# A nanobody against a DUF4332 protein

The starting design is a 118-residue nanobody that sets all three CDR loops against a largely helical, aromatic patch. Its target is a DUF4332 domain-containing protein from Gammaproteobacteria, possibly just one domain of it. Every structure and binding outcome here is computed, not measured.

Target: MYLFVQSINARTRLDAAEGKNLAHLARECFFNHQPLTLDFVNVGQVSQAFCQALLCPLTNEFGADFLSQWLQLKNLSAEVNGVMRSALGELDDYFAGLERAQAQATDQEIVSLNSLWLIKARELCRDKPLCARYILGITDQDLRQAIGRLSLEDIEHIAQSGWLCFAPRMPNHLFTQLNTKQRNGIDVLLTLSGSE

Starting nanobody, numbered sequentially rather than by an antibody scheme: QVQLVESGGGLVRPGGSLRLSCAASGSIRRFPLMGWYRQAPGKQRELVARIFSGGVTYYADSVKGRFTISRDNAKNAVYLQMNSLKPEDTAVYYCNAVRGPRPEDEYWGQGTQVTVSS

Predicted complex (target, then binder):
Amino acid sequence: MYLFVQSINARTRLDAAEGKNLAHLARECFFNHQPLTLDFVNVGQVSQAFCQALLCPLTNEFGADFLSQWLQLKNLSAEVNGVMRSALGELDDYFAGLERAQAQATDQEIVSLNSLWLIKARELCRDKPLCARYILGITDQDLRQAIGRLSLEDIEHIAQSGWLCFAPRMPNHLFTQLNTKQRNGIDVLLTLSGSE
Amino acid sequence: QVQLVESGGGLVRPGGSLRLSCAASGSIRRFPLMGWYRQAPGKQRELVARIFSGGVTYYADSVKGRFTISRDNAKNAVYLQMNSLKPEDTAVYYCNAVRGPRPEDEYWGQGTQVTVSS
């Protein structure tokens, strides 16, 4: 499909509403396996919001490799091309940022879990090393000493490693014991101390 | 050259399920568009489902809610999970992979038979 973006008034700056409308049209073309060419002849100005409203949703929905082949932009003036290139540069950073933010949202949940665990592990390693050993499973004395010496800045750095700093320790039967009102703290400690 | 190999077809009773698989071989690393078509005897080939490299999907109305398309970009594979199968789903199912918008950029598998009968 070949479409002239604006044929009436080249002085009008295209904004987010026009970009959104063109994105809807492009979706209809792409769902029908039809390429779309947008001709910017007589388009004098576009905003960054126009470019983002057109390109961001399409790239997110269809993928950059699809979009680069099914969507063609023609007859960009030097000014429009400059805004489009700036918006595309932001889109490259935007999608790298989205991948990083999605990984970081998973990482941020892991960072929060790691931070809480490390703060508590540090306090136990300093003040109650038997609790650190048997409750948290930190069996290595050198590791308990290292954890006990961490600053809050060190904890923040380690927590952002992208690795979970702890693992589940409880066997299935221990979960059953903890779910009852009949608990034996000595049995819990003996179970955890016997698992390596 | 690109070869598309379908698998997972067969005979199933009404209400049953099948999972079709299609793997692309060859030097082409990415297909922006992959999908499934079907052709019943005496009918034209019809679109069943499409999936874009961005993850958006399209389904024919006759299969919405019953079929699920998915893809594995690392394996160049596309899958069709078919649930609540009906006799009218009986057809040869074709894998389709599209590298670009030109007709020569479109690739087809040889097809796999799906038969839904009691």
């Amino acid at each position: 499909m070949y479409l002239f973006v604006q044929s009436i008034n080249a002085r009008t700056r295209l904004d987010a509403a026009e970009g959104k409308n063109l994105a809807h049209l492009a979706r209809e073309c792409f769902f029908n396996h039809q390429p779309l060419t947008l001709d910017f002849v007589n388009v004098g100005q576009v905003s960054q919001a126009f470019c983002q409203a057109l390109l961001c949703p399409l790239t997110n929905e269809f993928g950059a490799d699809f979009l680069s082949q099914w969507l063609q932009l023609k007859n960009l003036s030097a000014e429009v091309n400059g805004v489009m290139r700036s918006a595309l540069g932001e889109l490259d950073d935007y999608f790298a940022g989205l991948e990083r933010a999605q990984a970081q949202a998973t990482d941020q949940e892991i960072v929060s879990l790691n931070s809480l665990w490390l703060i508590k592990a540090r306090e136990l390693c300093r003040d109650k090393p038997l609790c650190a050993r048997y409750i948290l499973g930190i069996t290595d004395q050198d590791l308990r000493q290292a954890i006990g010496r961490l600053s809050l800045e060190d904890i923040e750095h380690i927590a952002q490693s992208g690795w979970l700093c702890f693992a589940p320790r409880m066997p299935n039967h221990l979960f059953t014991q903890l779910n009852t009102k009949q608990r034996n703290g000595i049995d819990v400690l003996l179970t955890l101390s016997g698992s390596e | 050259q690109v070869q598309l190999v379908e698998s997972g077809g067969g005979l199933v009773r009404p209400g049953g399920s099948l999972r079709l698989s299609c793997a692309a071989s060859g030097s082409i690393r990415r297909f922006p568009l992959m999908g499934w078509y079907r052709q019943a005897p005496g009918k034209q080939r019809e679109l069943v489902a499409r999936i874009f490299s961005g993850g958006v999907t399209y389904y024919a109305d006759s299969v919405k809610g019953r079929f699920t398309i998915s893809r594995d970009n690392a394996k160049n594979a596309v899958y069709l999970q078919m649930n609540s199968l009906k006799p009218e789903d009986t057809a040869v199912y074709y894998c389709n992979a599209v590298r670009g918008p030109r007709p020569e950029d479109e690739y087809w598998g040889q097809g796999t038979q799906v038969t839904v009968s009691s």

In CDR2, Phe52 nestles among the target's Phe30, Phe31, Phe62 and Phe66, while Gly54 and Val56 form backbone hydrogen bonds with target Phe62 and Glu61. CDR1 covers the target's Asp65 and Phe66, and CDR3 reaches its His33, Pro35, Gln69 and Trp70. Each trial makes replacements in the nanobody and is compared with the baseline, the best design so far.

## CDR3 and the aromatic patch

Does Gly100→Asp improve recognition of the target? No, predicted recognition worsens. Gly100 only grazes the target's Gln69 and Trp70, yet the variant has no reliable pose. The loop may need glycine's flexibility, or a charge may be unwelcome beside the tryptophan.

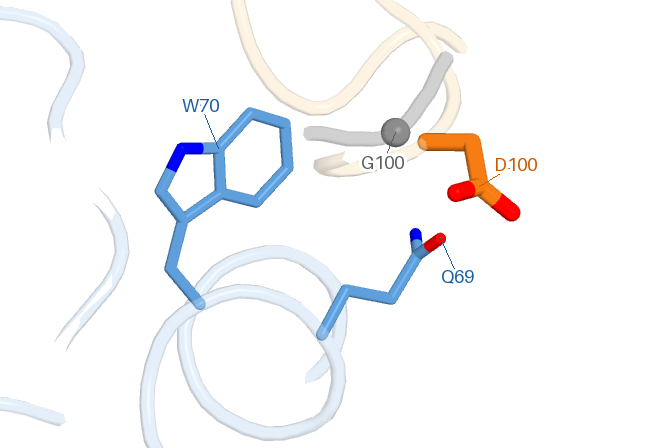
Gly100→Asp overlaid on the baseline pose near target Gln69 and Trp70, with the old side chain gray, the new one orange and target residues blue. Dashes in these pictures mark polar contacts in a single prediction; the text goes by what most predictions agree on, which may be fewer bonds.

Is the binder weaker or stronger with Phe52→Asn/Val56→Phe? Far weaker, by prediction, with no dependable placement. Small, polar asparagine probably cannot fill the phenylalanine cluster, while a ring at 56 may crowd target Phe31 and Glu61. Either could be responsible.

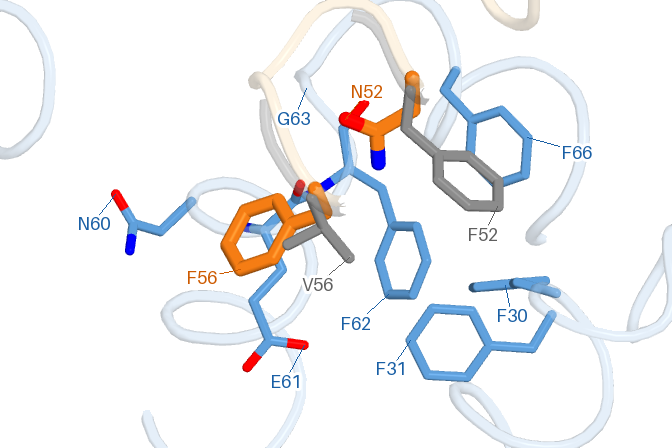
Phe52→Asn/Val56→Phe overlaid on the baseline pose, among target residues including Phe30, Phe31, Phe62 and Phe66.

Consider Thr57→Met/Pro101→Phe. Does it raise, lower or preserve binding? It lowers predicted binding sharply, and the pose becomes uncertain. Thr57 merely brushes target Phe31, whereas Pro101 rests against target Pro35 and Trp70. Losing proline's rigid ring is a plausible cause, though methionine may share the blame.

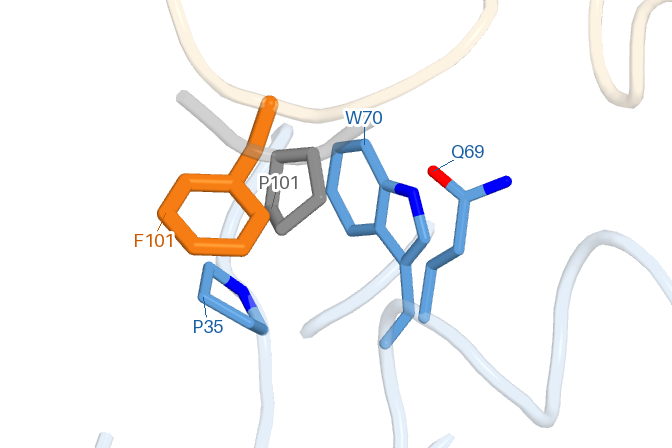
Pro101→Phe beside target Pro35, Gln69 and Trp70.

Does Val56→Phe/Val98→Leu improve recognition? No, modelled recognition declines, again without a trustworthy pose. Val56 lies against target Phe31 and Glu61, and Val98 against target His33 and Trp70. Both replacements stay hydrophobic but add bulk, so fit may matter more than a larger greasy surface.

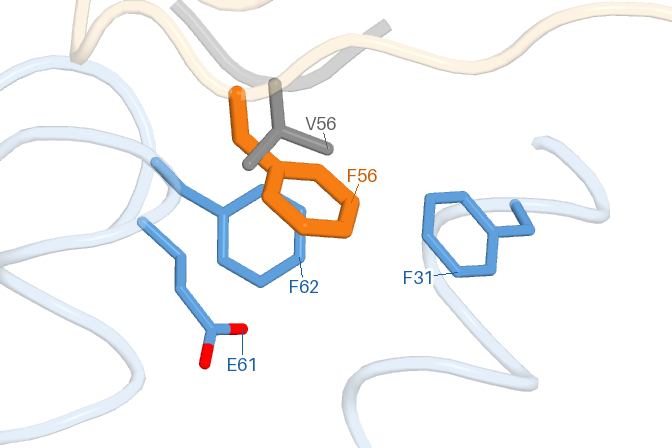
Val56→Phe beside target Phe31, Glu61 and Phe62.

## The CDR2 turn and its neighbours

Weaker or stronger with Gly55→Thr/Val56→Ala? Far stronger, the prediction says, and this pair becomes the baseline. Gly55 hardly met target Glu61, but Thr55 makes backbone-to-backbone hydrogen bonds with both Asn60 and Glu61. Ala56 keeps valine's contacts and also touches target Phe62, while the binder's Ser53 now bonds to the Phe62 backbone through its own backbone. Together, the replacements seem to seat the turn closer to the target's main chain.

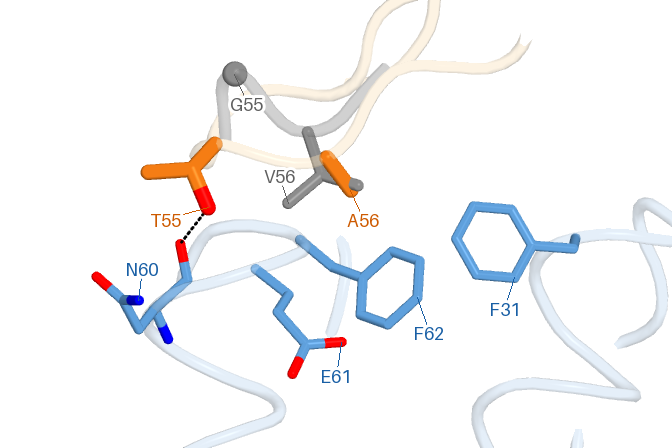
Gly55→Thr/Val56→Ala with target Phe31, Asn60, Glu61 and Phe62.

What does Pro32→Arg/Phe52→Val do to binding? Predicted binding drops steeply, and no convincing pose emerges. Pro32 sits against target Asp65, Phe66 and Trp70. Arginine could in principle pair with the aspartate, but it is long and flexible, and valine probably leaves a hollow in the aromatic cluster. Their effects cannot be separated.

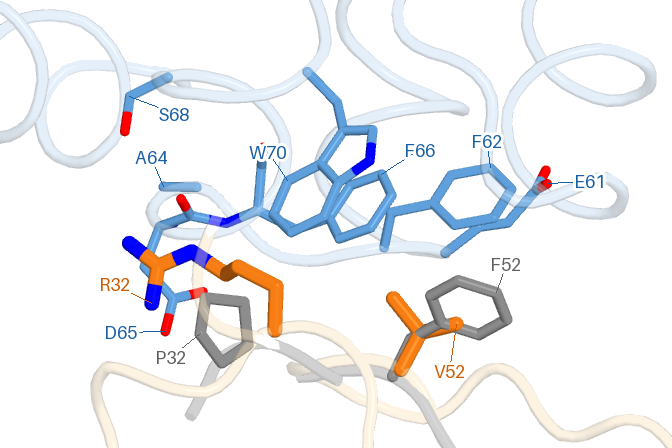
Pro32→Arg/Phe52→Val overlaid on the baseline pose near target Phe62, Asp65, Phe66 and Trp70.

Does Ala56→Ile/Pro101→Phe help recognition? No, computed recognition is much worse, with the placement unresolved. Isoleucine puts a branched chain where alanine meets target Phe31, Glu61 and Phe62, and phenylalanine displaces proline from target Pro35, Gln69 and Trp70. Phe101 has now appeared in two large losses, although never alone.

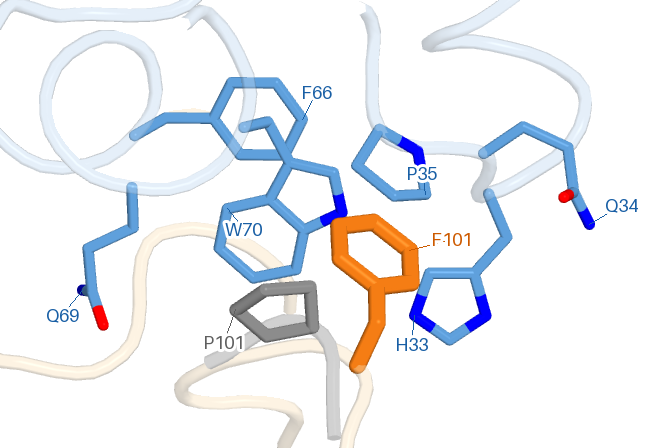
Pro101→Phe overlaid on the baseline pose near target Pro35, Gln69 and Trp70.

Is the binder weaker or stronger with Thr55→Gly alone? Weaker, as modelled. The backbone bond to target Glu61 survives, but the one to Asn60 disappears, and Ser53 returns to its earlier way of bonding to target Phe62. This isolates a contribution from threonine. Since its bonds use the backbone, it probably helps by restricting the shape of the turn.

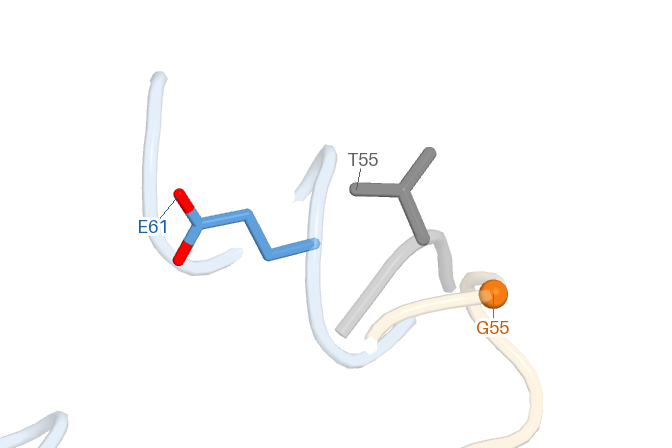
Thr55→Gly near target Glu61, with the baseline binder overlaid on the new pose.

## The phenylalanine cluster and its rim

Consider Phe52→Tyr. Does binding rise, fall or hold? Predicted binding rises, and Tyr52 joins the baseline. The ring still lies against target Phe31, Phe62 and Phe66, while packing with Phe30 gives way to a hydrogen bond to that residue's backbone, presumably from the new hydroxyl. Elsewhere, the binder's Glu106 gains a hydrogen bond to target His33, while Leu33 loses touch with that histidine and Pro101 with target Gln69. Tyrosine appears to add a polar anchor while still filling the site.

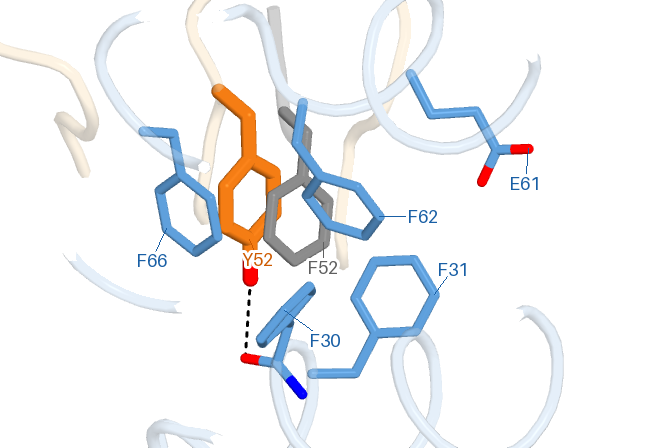
Tyrosine from Phe52→Tyr among target Phe30, Phe31, Glu61, Phe62 and Phe66.

Does Gly54→Pro/Ala56→Met improve recognition? No, predicted recognition is far poorer, and the binder finds no settled position. Gly54 shares a backbone hydrogen bond with target Phe62, and proline both lacks an amide hydrogen and restricts backbone angles. Methionine may also overfill alanine's place beside target Phe31.

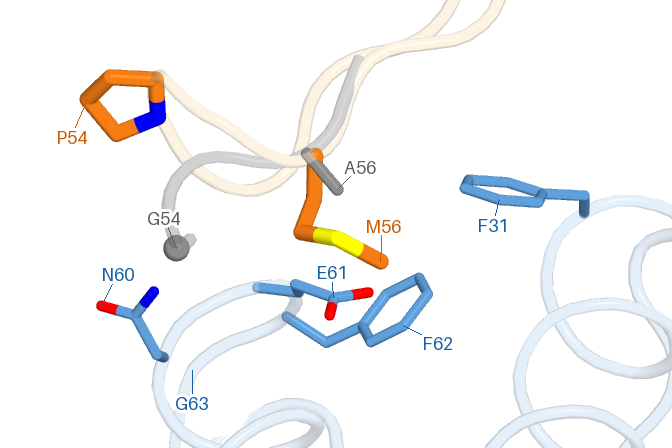
Gly54→Pro/Ala56→Met overlaid on the baseline pose near target Phe31, Glu61 and Phe62.

Weaker or stronger with Tyr52→Phe/Ala56→Gly? The expected binding is weaker. Phe52 keeps the aromatic packing but loses the bond to target Phe30. Gly56 retains its backbone bond to target Glu61 but gives up alanine's packing. The binder's Leu33 and Arg50 gain contacts with target His33 as Glu106 lets go, apparently without compensating. Removing the hydroxyl undoes an earlier gain, so glycine's own cost is uncertain.

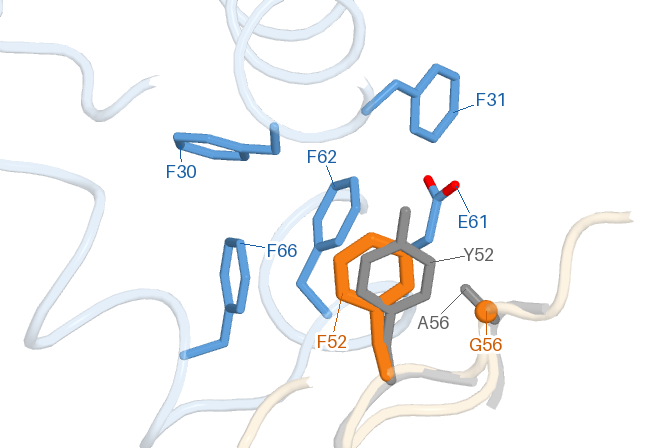
Tyr52→Phe/Ala56→Gly near target Phe30, Phe31 and Glu61, with the baseline binder overlaid on the new pose.

How does Tyr52→Arg/Glu106→Asp affect binding? It greatly lowers predicted binding, leaving no credible pose. Arginine can contact aromatic rings, but burying its charge among the target's phenylalanines is probably costly. The shorter aspartate may also fail to reach target His33.

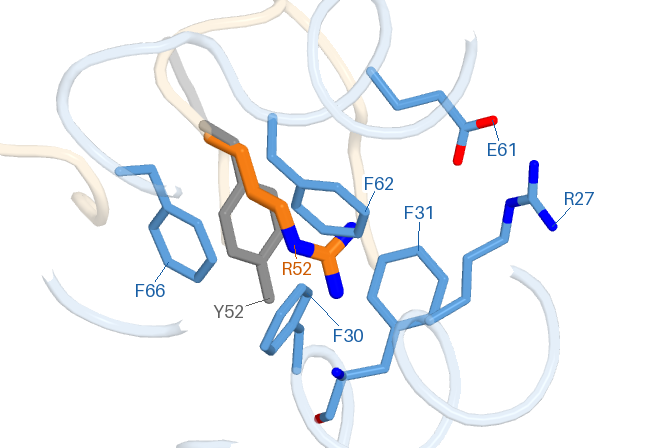
Tyr52→Arg overlaid on the baseline pose near target Phe30, Phe31, Phe62 and Phe66.

Does Tyr52→Arg/Pro101→Met improve recognition? No, computed recognition falls a long way, and the pose is again doubtful. The binder gives up both its ring in the cluster and its proline against target Pro35 and Trp70. Every nonaromatic residue tried at 52 has accompanied a large loss, though always with a second replacement.

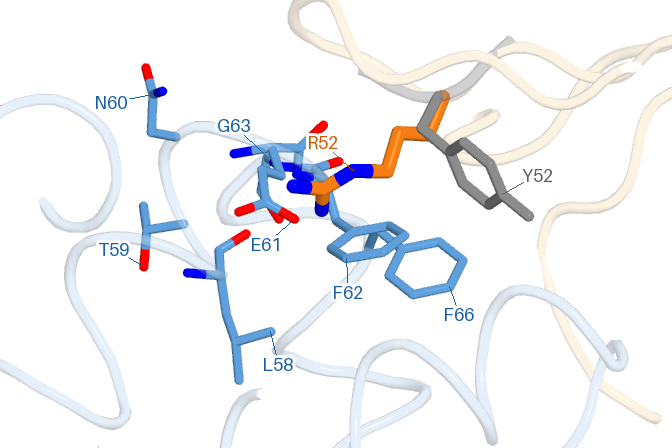
Tyr52→Arg overlaid on the baseline pose near target Glu61, Phe62 and Phe66.

Is the binder weaker or stronger with Thr55→Gly/Tyr58→Lys? Weaker, in the prediction. Lys58 touches target Phe31, as tyrosine did, and adds a hydrogen bond to its backbone. The binder's Arg30 also gains a salt bridge to target Glu99. But Gly55 again loses the bond to target Asn60, which may be enough to explain the decline, so lysine cannot be judged separately.

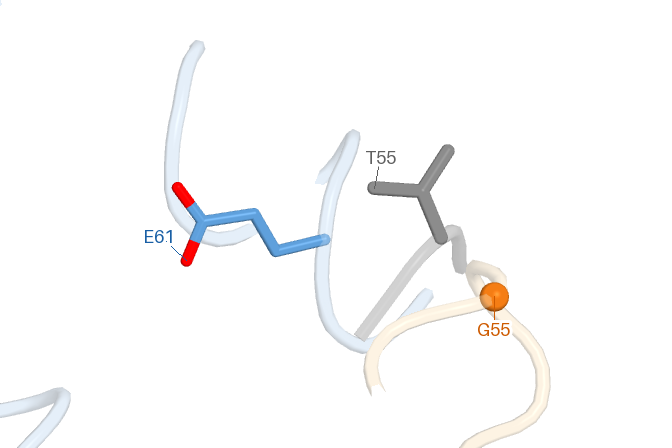
Thr55→Gly beside target Glu61, with the baseline binder overlaid on the new pose.

Consider Ala56→Leu/Gly100→Ala. Does it raise, lower or preserve binding? It lowers modelled binding. Leu56 keeps all of alanine's contacts, so a larger residue can fit here, and Ala100 now leans on target Gln69. However, Tyr52 loses its bond to target Phe30 and its packing with Phe31, despite new bonds elsewhere, including one from the binder's Arg50 to target His33. Leucine may nudge the neighbouring ring out of place, though Ala100 could also contribute.

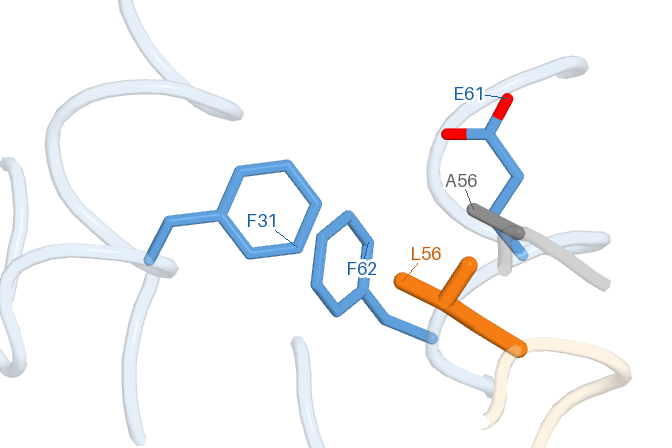
Ala56→Leu against target Phe31, Glu61 and Phe62.

## The whole interface

The best design carries Phe52→Tyr/Gly55→Thr/Val56→Ala. It has a confidently modelled interface and is predicted to bind far better than the start.

Final nanobody: QVQLVESGGGLVRPGGSLRLSCAASGSIRRFPLMGWYRQAPGKQRELVARIYSGTATYYADSVKGRFTISRDNAKNAVYLQMNSLKPEDTAVYYCNAVRGPRPEDEYWGQGTQVTVSS

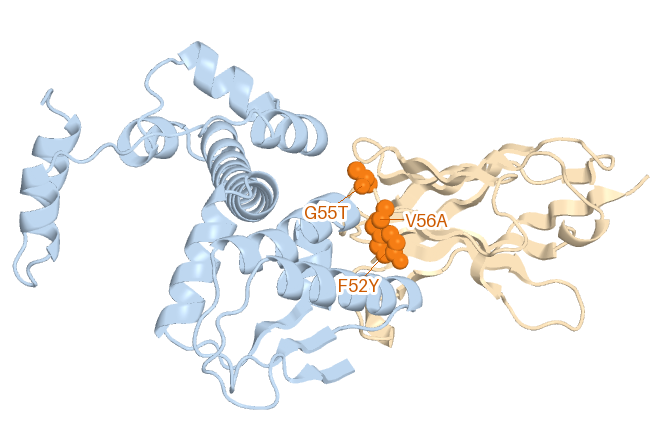
The final complex, with the target pale blue, the binder pale orange and the side chains that differ from the start as orange spheres.

The predictions favor an aromatic ring at binder position 52, preferably tyrosine, which fills the phenylalanine cluster and bonds to the backbone of target Phe30. They also favor a compact CDR2 turn of Ser53, Gly54, Thr55 and Ala56, paired with the target's backbone from Asn60 to Phe62. Tyr52 and Thr55 have the clearest individual support.

Around that core, the favored design keeps Arg50 and Tyr58 against target Phe31, Pro32 against Phe66, compact Val98 and Pro101 against Trp70, and Glu106 within reach of His33. The predictions argue against a charge at 100 and, less firmly because the replacements came in pairs, against a nonaromatic residue at 52, proline at 54, bulk at 56 or the loss of Pro101.